Researcher: The target is p60 katanin, an AAA family ATPase from Sulfolobaceae.

Target sequence: MSAQVMLEDMARKYAILAVKADKEGKVDDAITYYKKAIEVLSQIIVLYPESVARTAYEQMINEYKKRISYLEKVLPASSDGSG

Starting binder: SSKKKKELKSKIENAMKDYKGGKISKKELKKLIKKFSEGVKEVAEEEDESKDSELLVEIRFLFIKLLKLAEEN

This is the structural model for those sequences.
């Protein structure tokens, strides 16, 4: 198993933990695991900058950053349905 | 939707199997990859509530595997 595949598997596991925590409403845990997935995906790009999968790694990083940003906004118990 | 994501996952798995088995060429696989890239983007954009977000993570890493397979062979 190559280092790239090992890092991809680690990123996948952190992403799974993140989305599980997100689904369960565990916002702090979700943010933590999204950040860890981003860290690993970023490391893959550092080690394999010419990988054909680079754009796919970057797309996941951007999506998880957007999700973190959203989750940080709803931490103060945002008011759904208030006008 | 969950159904749309399951169908996309199955299509990616079948393309990988067909390529490894010699049923489709690298050229045909690269055409499929373009379509799968659009499908992944579409299901990701529909995933606001994240009920099946685990399945989307699986699809993304499966697609990475397919991209790397097309490069190697």
């Amino acid at each position: 198993m190559s280092a790239q595949v090992m890092l991809e598997d680690m990123a996948r596991k952190y992403a799974i933990l993140a989305v599980k925590a997100d689904k369960e409403g565990k916002v702090d845990d979700a943010i933590t695991y999204y950040k860890k997935a981003i860290e690993v995906l970023s490391q893959i790009i550092v080690l394999y900058p010419e990988s054909v999968a680079r754009t796919a790694y970057e797309q996941m990083i951007n999506e998880y950053k957007k999700r973190i940003s959203y989750l940080e906004k709803v931490l103060p118990a945002s008011s759904d349905g208030s006008g | 939707s969950s159904k749309k994501k399951k169908e996309l996952k199955s299509k990616i798995e079948n393309a990988m199997k067909d390529y490894k088995g010699g049923k489709i060429s690298k050229k045909e696989l690269k055409k499929l990859i373009k379509k799968f890239s659009e499908g992944v983007k579409e299901v990701a954009e529909e995933e606001d509530e994240s009920k099946d977000s685990e399945l989307l993570v699986e699809i993304r890493f499966l697609f990475i595997k397919l991209l790397k397979l097309a490069e190697e062979n």

Modeller: Every structure and binding effect here is a computed prediction, not a measurement.

Researcher: What does p.Val57Tyr + p.Arg60Met do? On the binder's third helix, Val57 rests against target Ala15, Ile16 and Val19, and Arg60 against target Met60.

Modeller: Computed binding goes down sharply. The tyrosine keeps target Val19 but trades Ala15 and Ile16 for Tyr34 and Tyr64, while the methionine meets target Gln59, Met60 and Glu63. Neighbouring contacts disappear too, so the ring may be too bulky for valine's place.

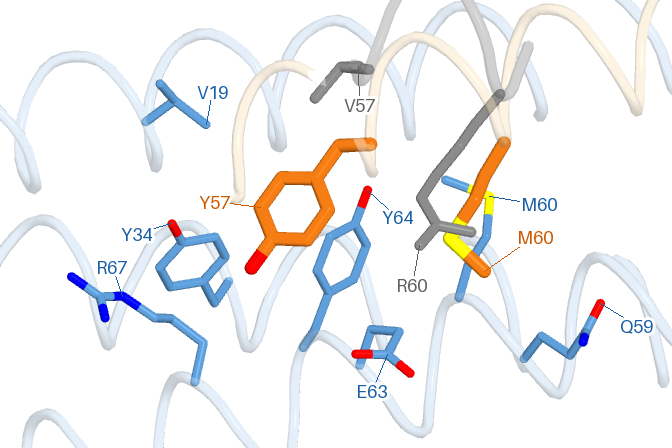
The p.Val57Tyr + p.Arg60Met sites, with old side chains gray, new ones orange and target residues, including Val19, Tyr34 and Met60, blue. These views use one predicted model apiece and draw its polar contacts as dashes; the text follows the consensus of the predictions, so the two can differ.

Researcher: And p.Val57Gln + p.Ile64Val? Ile64, further along that helix, contacts target Ala53, Ala56 and Tyr57.

Modeller: There is a large drop in computed binding. Gln57 keeps valine's partners and hydrogen-bonds to target Tyr64, while Val64 exchanges target Ala56 for Glu8. A polar amide on a nonpolar patch could be costly, as could the shorter side chain at 64.

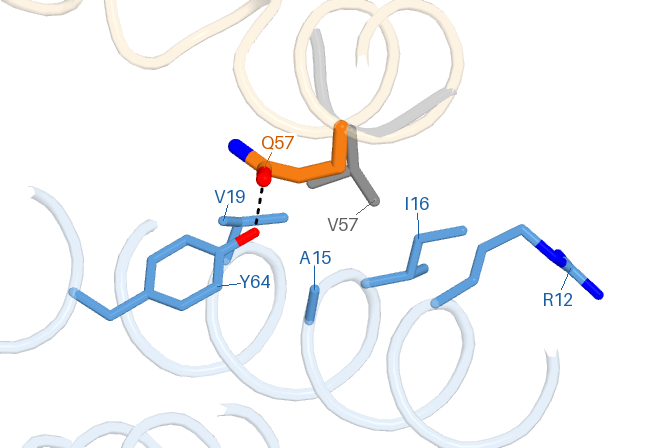
The p.Val57Gln site with target Ala15, Ile16, Val19 and Tyr64.

Researcher: What about p.Ser50Gly + p.Arg60Tyr? Ser50, in a binder loop, has no stable partner, and Arg60 touches target Met60.

Modeller: Computed binding goes up, making this the running best. Tyr60 lies against target Gln59, Met60 and Glu63 and hydrogen-bonds to Glu63. Its broad ring and hydroxyl plausibly suit this partly polar surface, though Gly50, without lasting contacts, might help the loop bend.

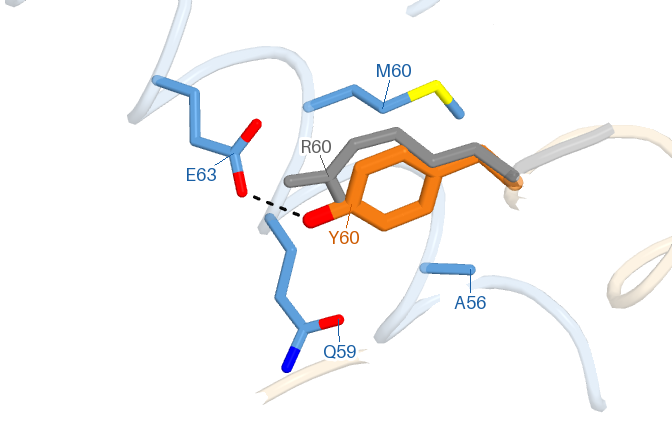
The p.Arg60Tyr site with target Gln59, Met60 and Glu63.

Researcher: Next is p.Lys68Pro + p.Glu71Arg. Near the binder's end, Lys68 forms a salt bridge with target Glu8, and Glu71 touches target Val52.

Modeller: Computed binding falls steeply. The bridge is gone, Pro68 only grazes target Val52, and Arg71 finds no regular partner. Proline lacks a backbone hydrogen-bond donor and probably distorts the helix.

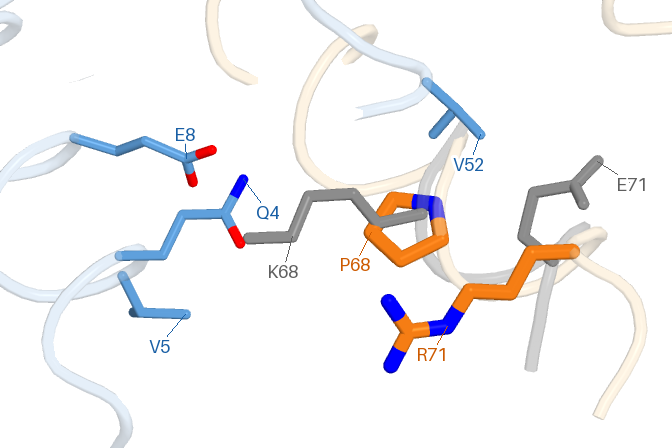
The p.Lys68Pro + p.Glu71Arg sites with target Glu8 and Val52.

Researcher: How does p.Val57Ile + p.Phe61His fare? Val57 sits on its nonpolar patch, and binder Phe61 spans target Glu8, Ala11, Arg12 and Met60.

Modeller: It lowers computed binding. Ile57 preserves valine's contacts, but His61 retains only target Arg12, and binder Glu54 loses its salt bridge to target Lys20. The smaller, more polar ring is the likelier cause.

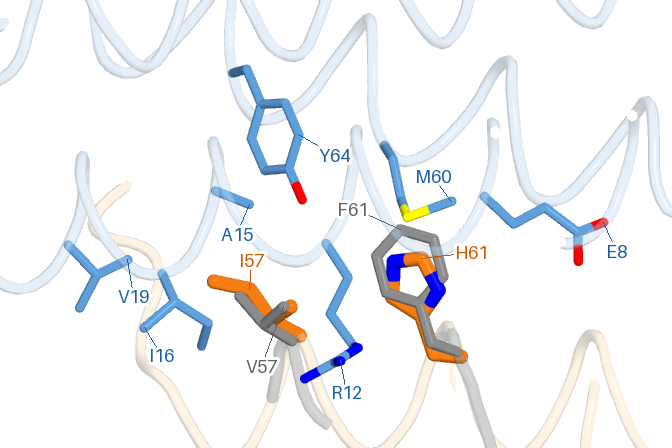
The p.Val57Ile + p.Phe61His sites with target Arg12, Ile16 and Met60.

Researcher: And p.Glu54Asp + p.Leu67Val? Besides that bridge, binder Glu54 touches target Ile16 and Val19, while Leu67 contacts target Val52 and Ala53.

Modeller: Computed binding goes down. Asp54 pairs with target Lys23 instead, giving up the earlier contacts, and Val67 keeps only target Val52. Both replacements preserve the chemistry but shorten the side chain, so reach seems to matter.

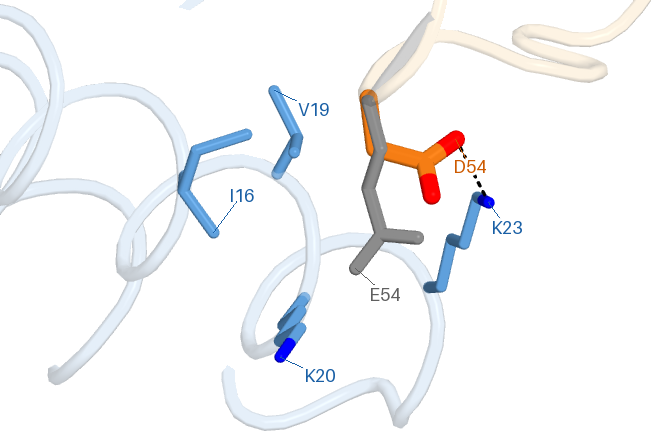
The p.Glu54Asp site with target Ile16, Val19, Lys20 and Lys23.

Researcher: What follows from p.Ser53Glu + p.Phe61Val? Binder Ser53 touches target Val19, and Phe61 lies between target Arg12 and Met60.

Modeller: Computed binding plunges, and the binder cannot be placed reliably, so no new contacts can be read. Removing the ring may leave a cavity, and glutamate may sit poorly beside target Val19.

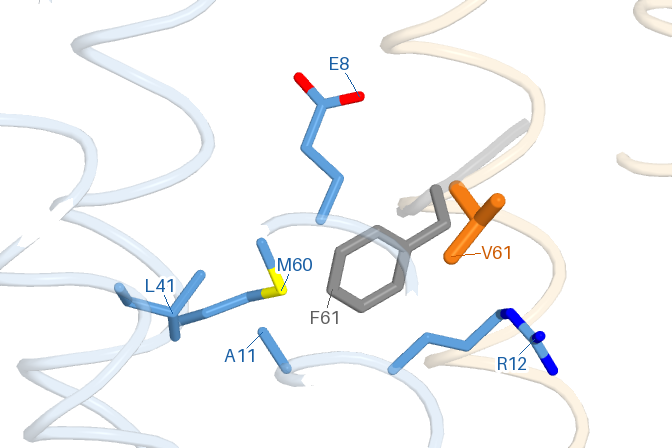
The p.Phe61Val site, overlaid on the earlier design's pose, with target Ala11, Arg12 and Met60.

Researcher: Consider p.Val57Tyr + p.Lys68Pro, replacing the valine on target Ala15, Ile16 and Val19 and the lysine paired with target Glu8.

Modeller: Computed binding goes far down, with no trustworthy arrangement of the complex. Each mutation has already accompanied a large loss, consistent with crowding at 57 and a disturbed helix at 68.

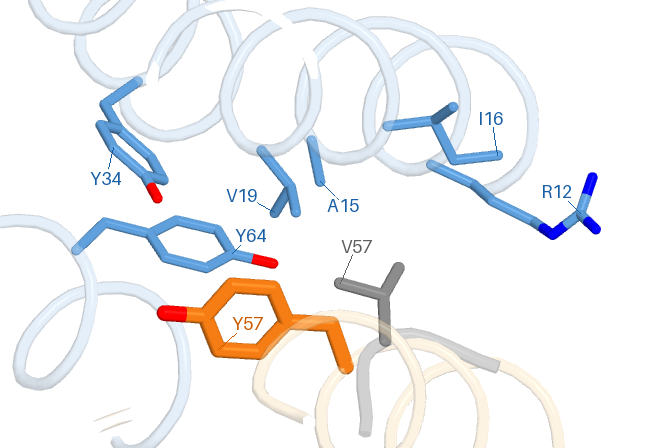
The p.Val57Tyr site with target Ala15, Ile16 and Val19.

Researcher: What about p.Ile64Val + p.Leu67Tyr? Both binder residues meet target Ala53, with Ile64 also on Ala56 and Tyr57, and Leu67 on Val52.

Modeller: The result is much lower computed binding. Val64 again swaps target Ala56 for Glu8, while Tyr67 adds Ala56 to leucine's contacts. Both Val64 variants fare badly, suggesting that isoleucine fills this spot better, though neither isolates it.

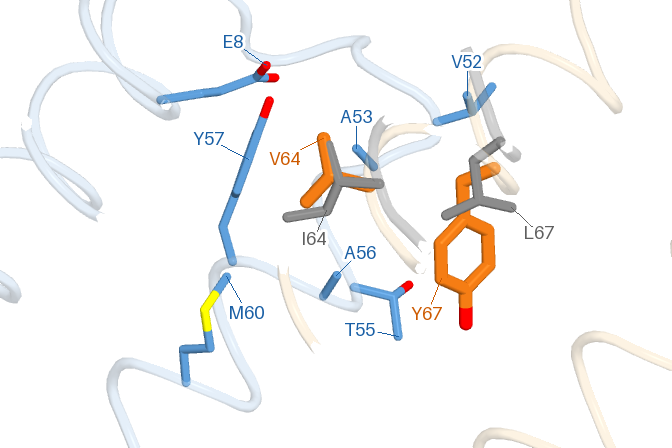
The p.Ile64Val + p.Leu67Tyr sites with target Val52, Ala53, Ala56 and Tyr57.

Researcher: Then p.Glu42Lys + p.Glu49Trp? Neither Glu42, in the binder's second helix, nor Glu49, in the loop, consistently touches the target.

Modeller: Computed binding rises, and this becomes the running best. Trp49 settles against target Tyr34, Tyr64 and Arg67, although binder Leu67 loses target Val52. An indole suits aromatic and arginine neighbours, so the added surface probably helps. Lys42 has no lasting contact, but its charge could contribute.

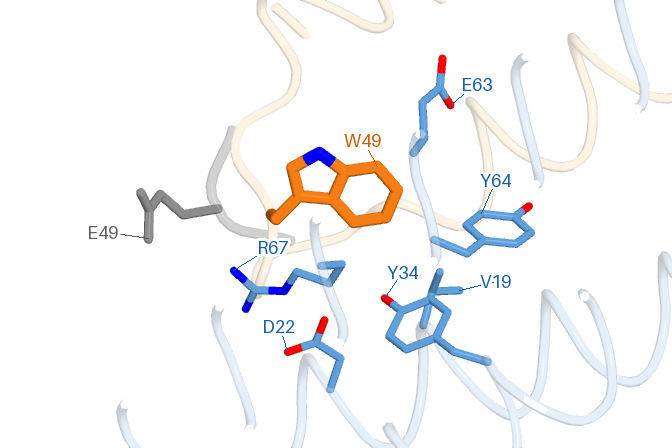
The p.Glu49Trp site with target Tyr34, Tyr64 and Arg67.

Researcher: How about p.Glu54Met + p.Leu56Thr? Binder Glu54 touches target Ile16 and Val19 and pairs with Lys20, while Leu56 just brushes target Glu63.

Modeller: Down goes computed binding. Met54 touches only target Lys20, without a salt bridge, Thr56 has no partner, and binder Val57 loses target Ile16. Alongside the aspartate result, this suggests position 54 needs both length and charge.

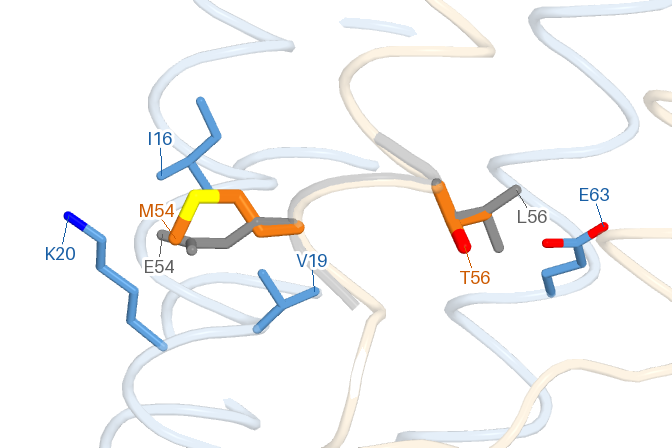
The p.Glu54Met + p.Leu56Thr sites with target Ile16, Lys20 and Glu63.

Researcher: And p.Gly50Ala + p.Phe61Met? Binder Gly50 skims target Asp22, Lys23 and Arg67, and Phe61 covers target Glu8, Ala11, Arg12 and Met60.

Modeller: Computed binding declines, despite a new hydrogen bond from Trp49 to target Tyr34. Ala50 grazes only target Lys23, and Met61 loses target Glu8 and Ala11. A flexible chain probably fills this site less well than a flat ring.

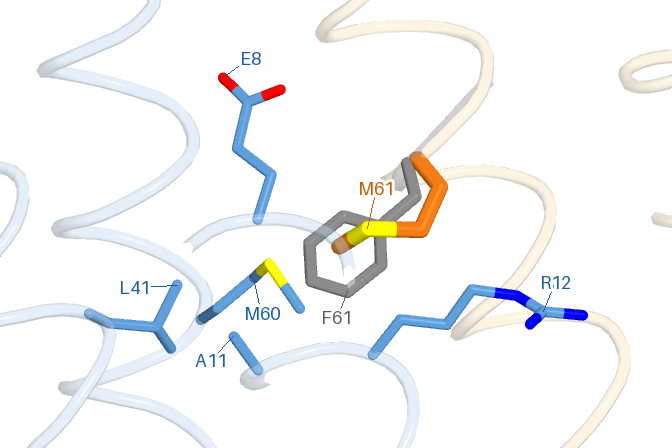
The p.Phe61Met site with target Glu8, Ala11, Arg12 and Met60.

Researcher: What does p.Gly50Asp + p.Tyr60Arg give? It replaces that loop glycine and the tyrosine on target Gln59, Met60 and Glu63.

Modeller: A decrease in computed binding. Arg60 touches target Met60, hydrogen-bonds to Gln59 and forms a salt bridge with Glu63, while Asp50 hardly reaches target Lys23. These polar links apparently cannot make up for losing the ring, the glycine or both.

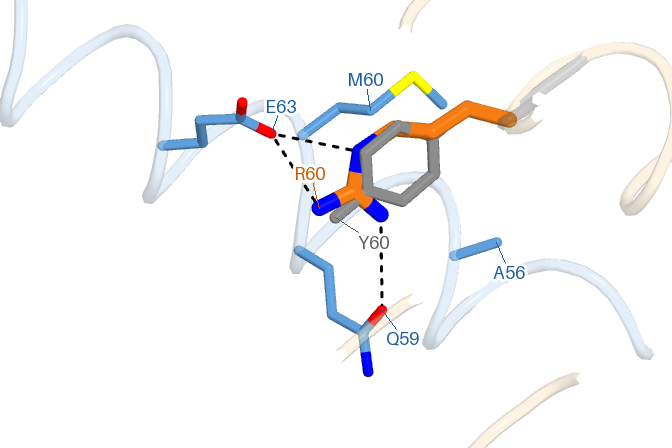
The p.Tyr60Arg site with target Gln59, Met60 and Glu63.

Researcher: Now p.Lys68Ala + p.Ala70His? Binder Lys68 pairs with target Glu8, and Ala70 has no regular partner.

Modeller: Computed binding is essentially unchanged, and the running best stays. Neither new residue holds a contact, while binder Leu67 regains target Val52. The bridge looks dispensable, which suggests proline's earlier trouble lay in the backbone.

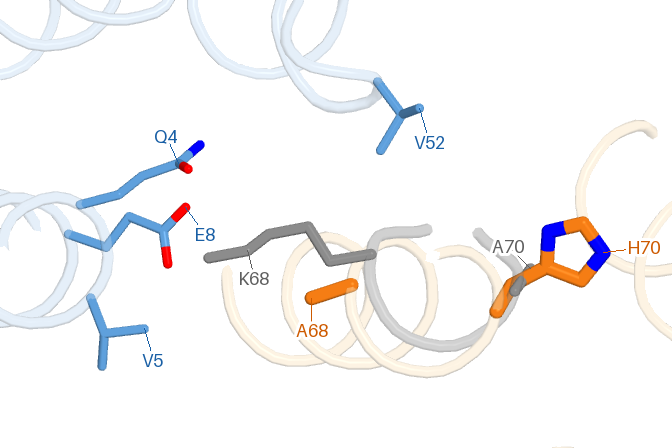
The p.Lys68Ala + p.Ala70His sites with target Glu8 and Val52.

Researcher: And p.Gly50Val + p.Tyr60Ile? Binder Gly50 lightly touches target Asp22, Lys23 and Arg67, and Tyr60 hydrogen-bonds to target Glu63.

Modeller: Computed binding drops a long way. Ile60 keeps only target Met60, and Val50 makes only faint contacts. Nonpolar character alone seems insufficient at 60, though valine may also strain the loop.

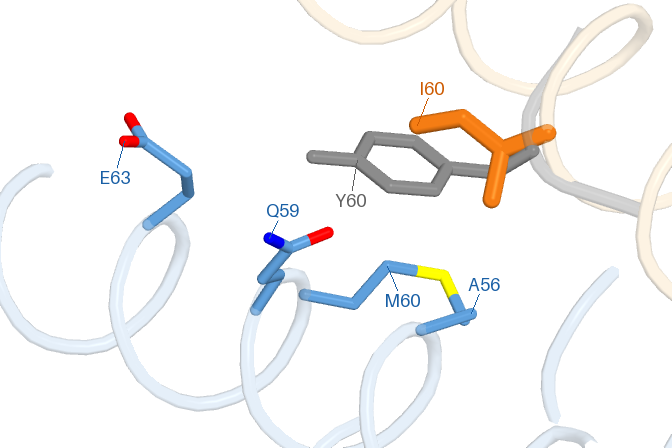
The p.Tyr60Ile site with target Gln59, Met60 and Glu63.

Researcher: What about p.Gly50Phe + p.Tyr60Asn, from the same starting contacts?

Modeller: This sends computed binding sharply down. Phe50 meets target Arg67, but Trp49 loses target Tyr64, and Asn60 reaches only target Met60. The phenylalanine may displace the tryptophan, and asparagine seems too short to span tyrosine's partners.

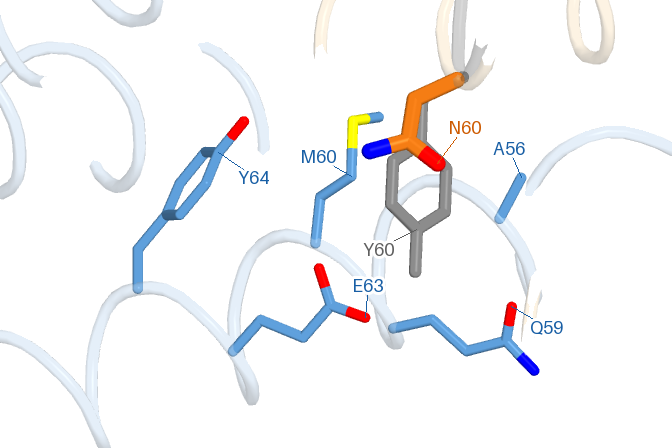
The p.Tyr60Asn site with target Gln59, Met60 and Glu63.

Researcher: Which design is best overall?

Modeller: The one carrying p.Glu42Lys + p.Glu49Trp + p.Ser50Gly + p.Arg60Tyr, with higher computed binding than the start and a confidently predicted interface.

Final binder: SSKKKKELKSKIENAMKDYKGGKISKKELKKLIKKFSEGVKKVAEEEDWGKDSELLVEIYFLFIKLLKLAEEN

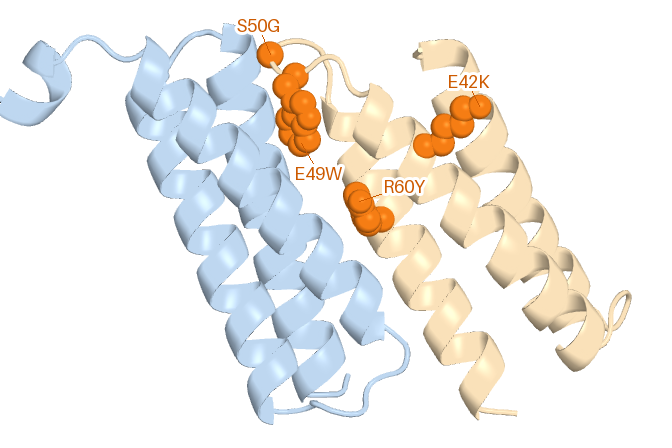
The final complex, with the target pale blue, the binder pale orange and side chains differing from the start as orange spheres.

Researcher: What does this target want from a binder?

Modeller: Mutations came in pairs, so individual roles are inferred. The predictions favor an intact third helix with a nonpolar core: compact Val57 on target Ala15, Ile16 and Val19, aromatic Phe61 between target Arg12 and Met60, and Ile64 and Leu67 around target Ala53. At the edges, they favor Glu54 reaching target Lys20, Tyr60 covering target Met60 and bonding to Glu63, and Trp49 against target Tyr34, Tyr64 and Arg67, followed by a flexible Gly50. Binder position 68 tolerates alanine. They disfavor proline in that helix, bulky or polar residues at 57, shorter side chains at 54 and 64, and giving up the rings at 60 and 61.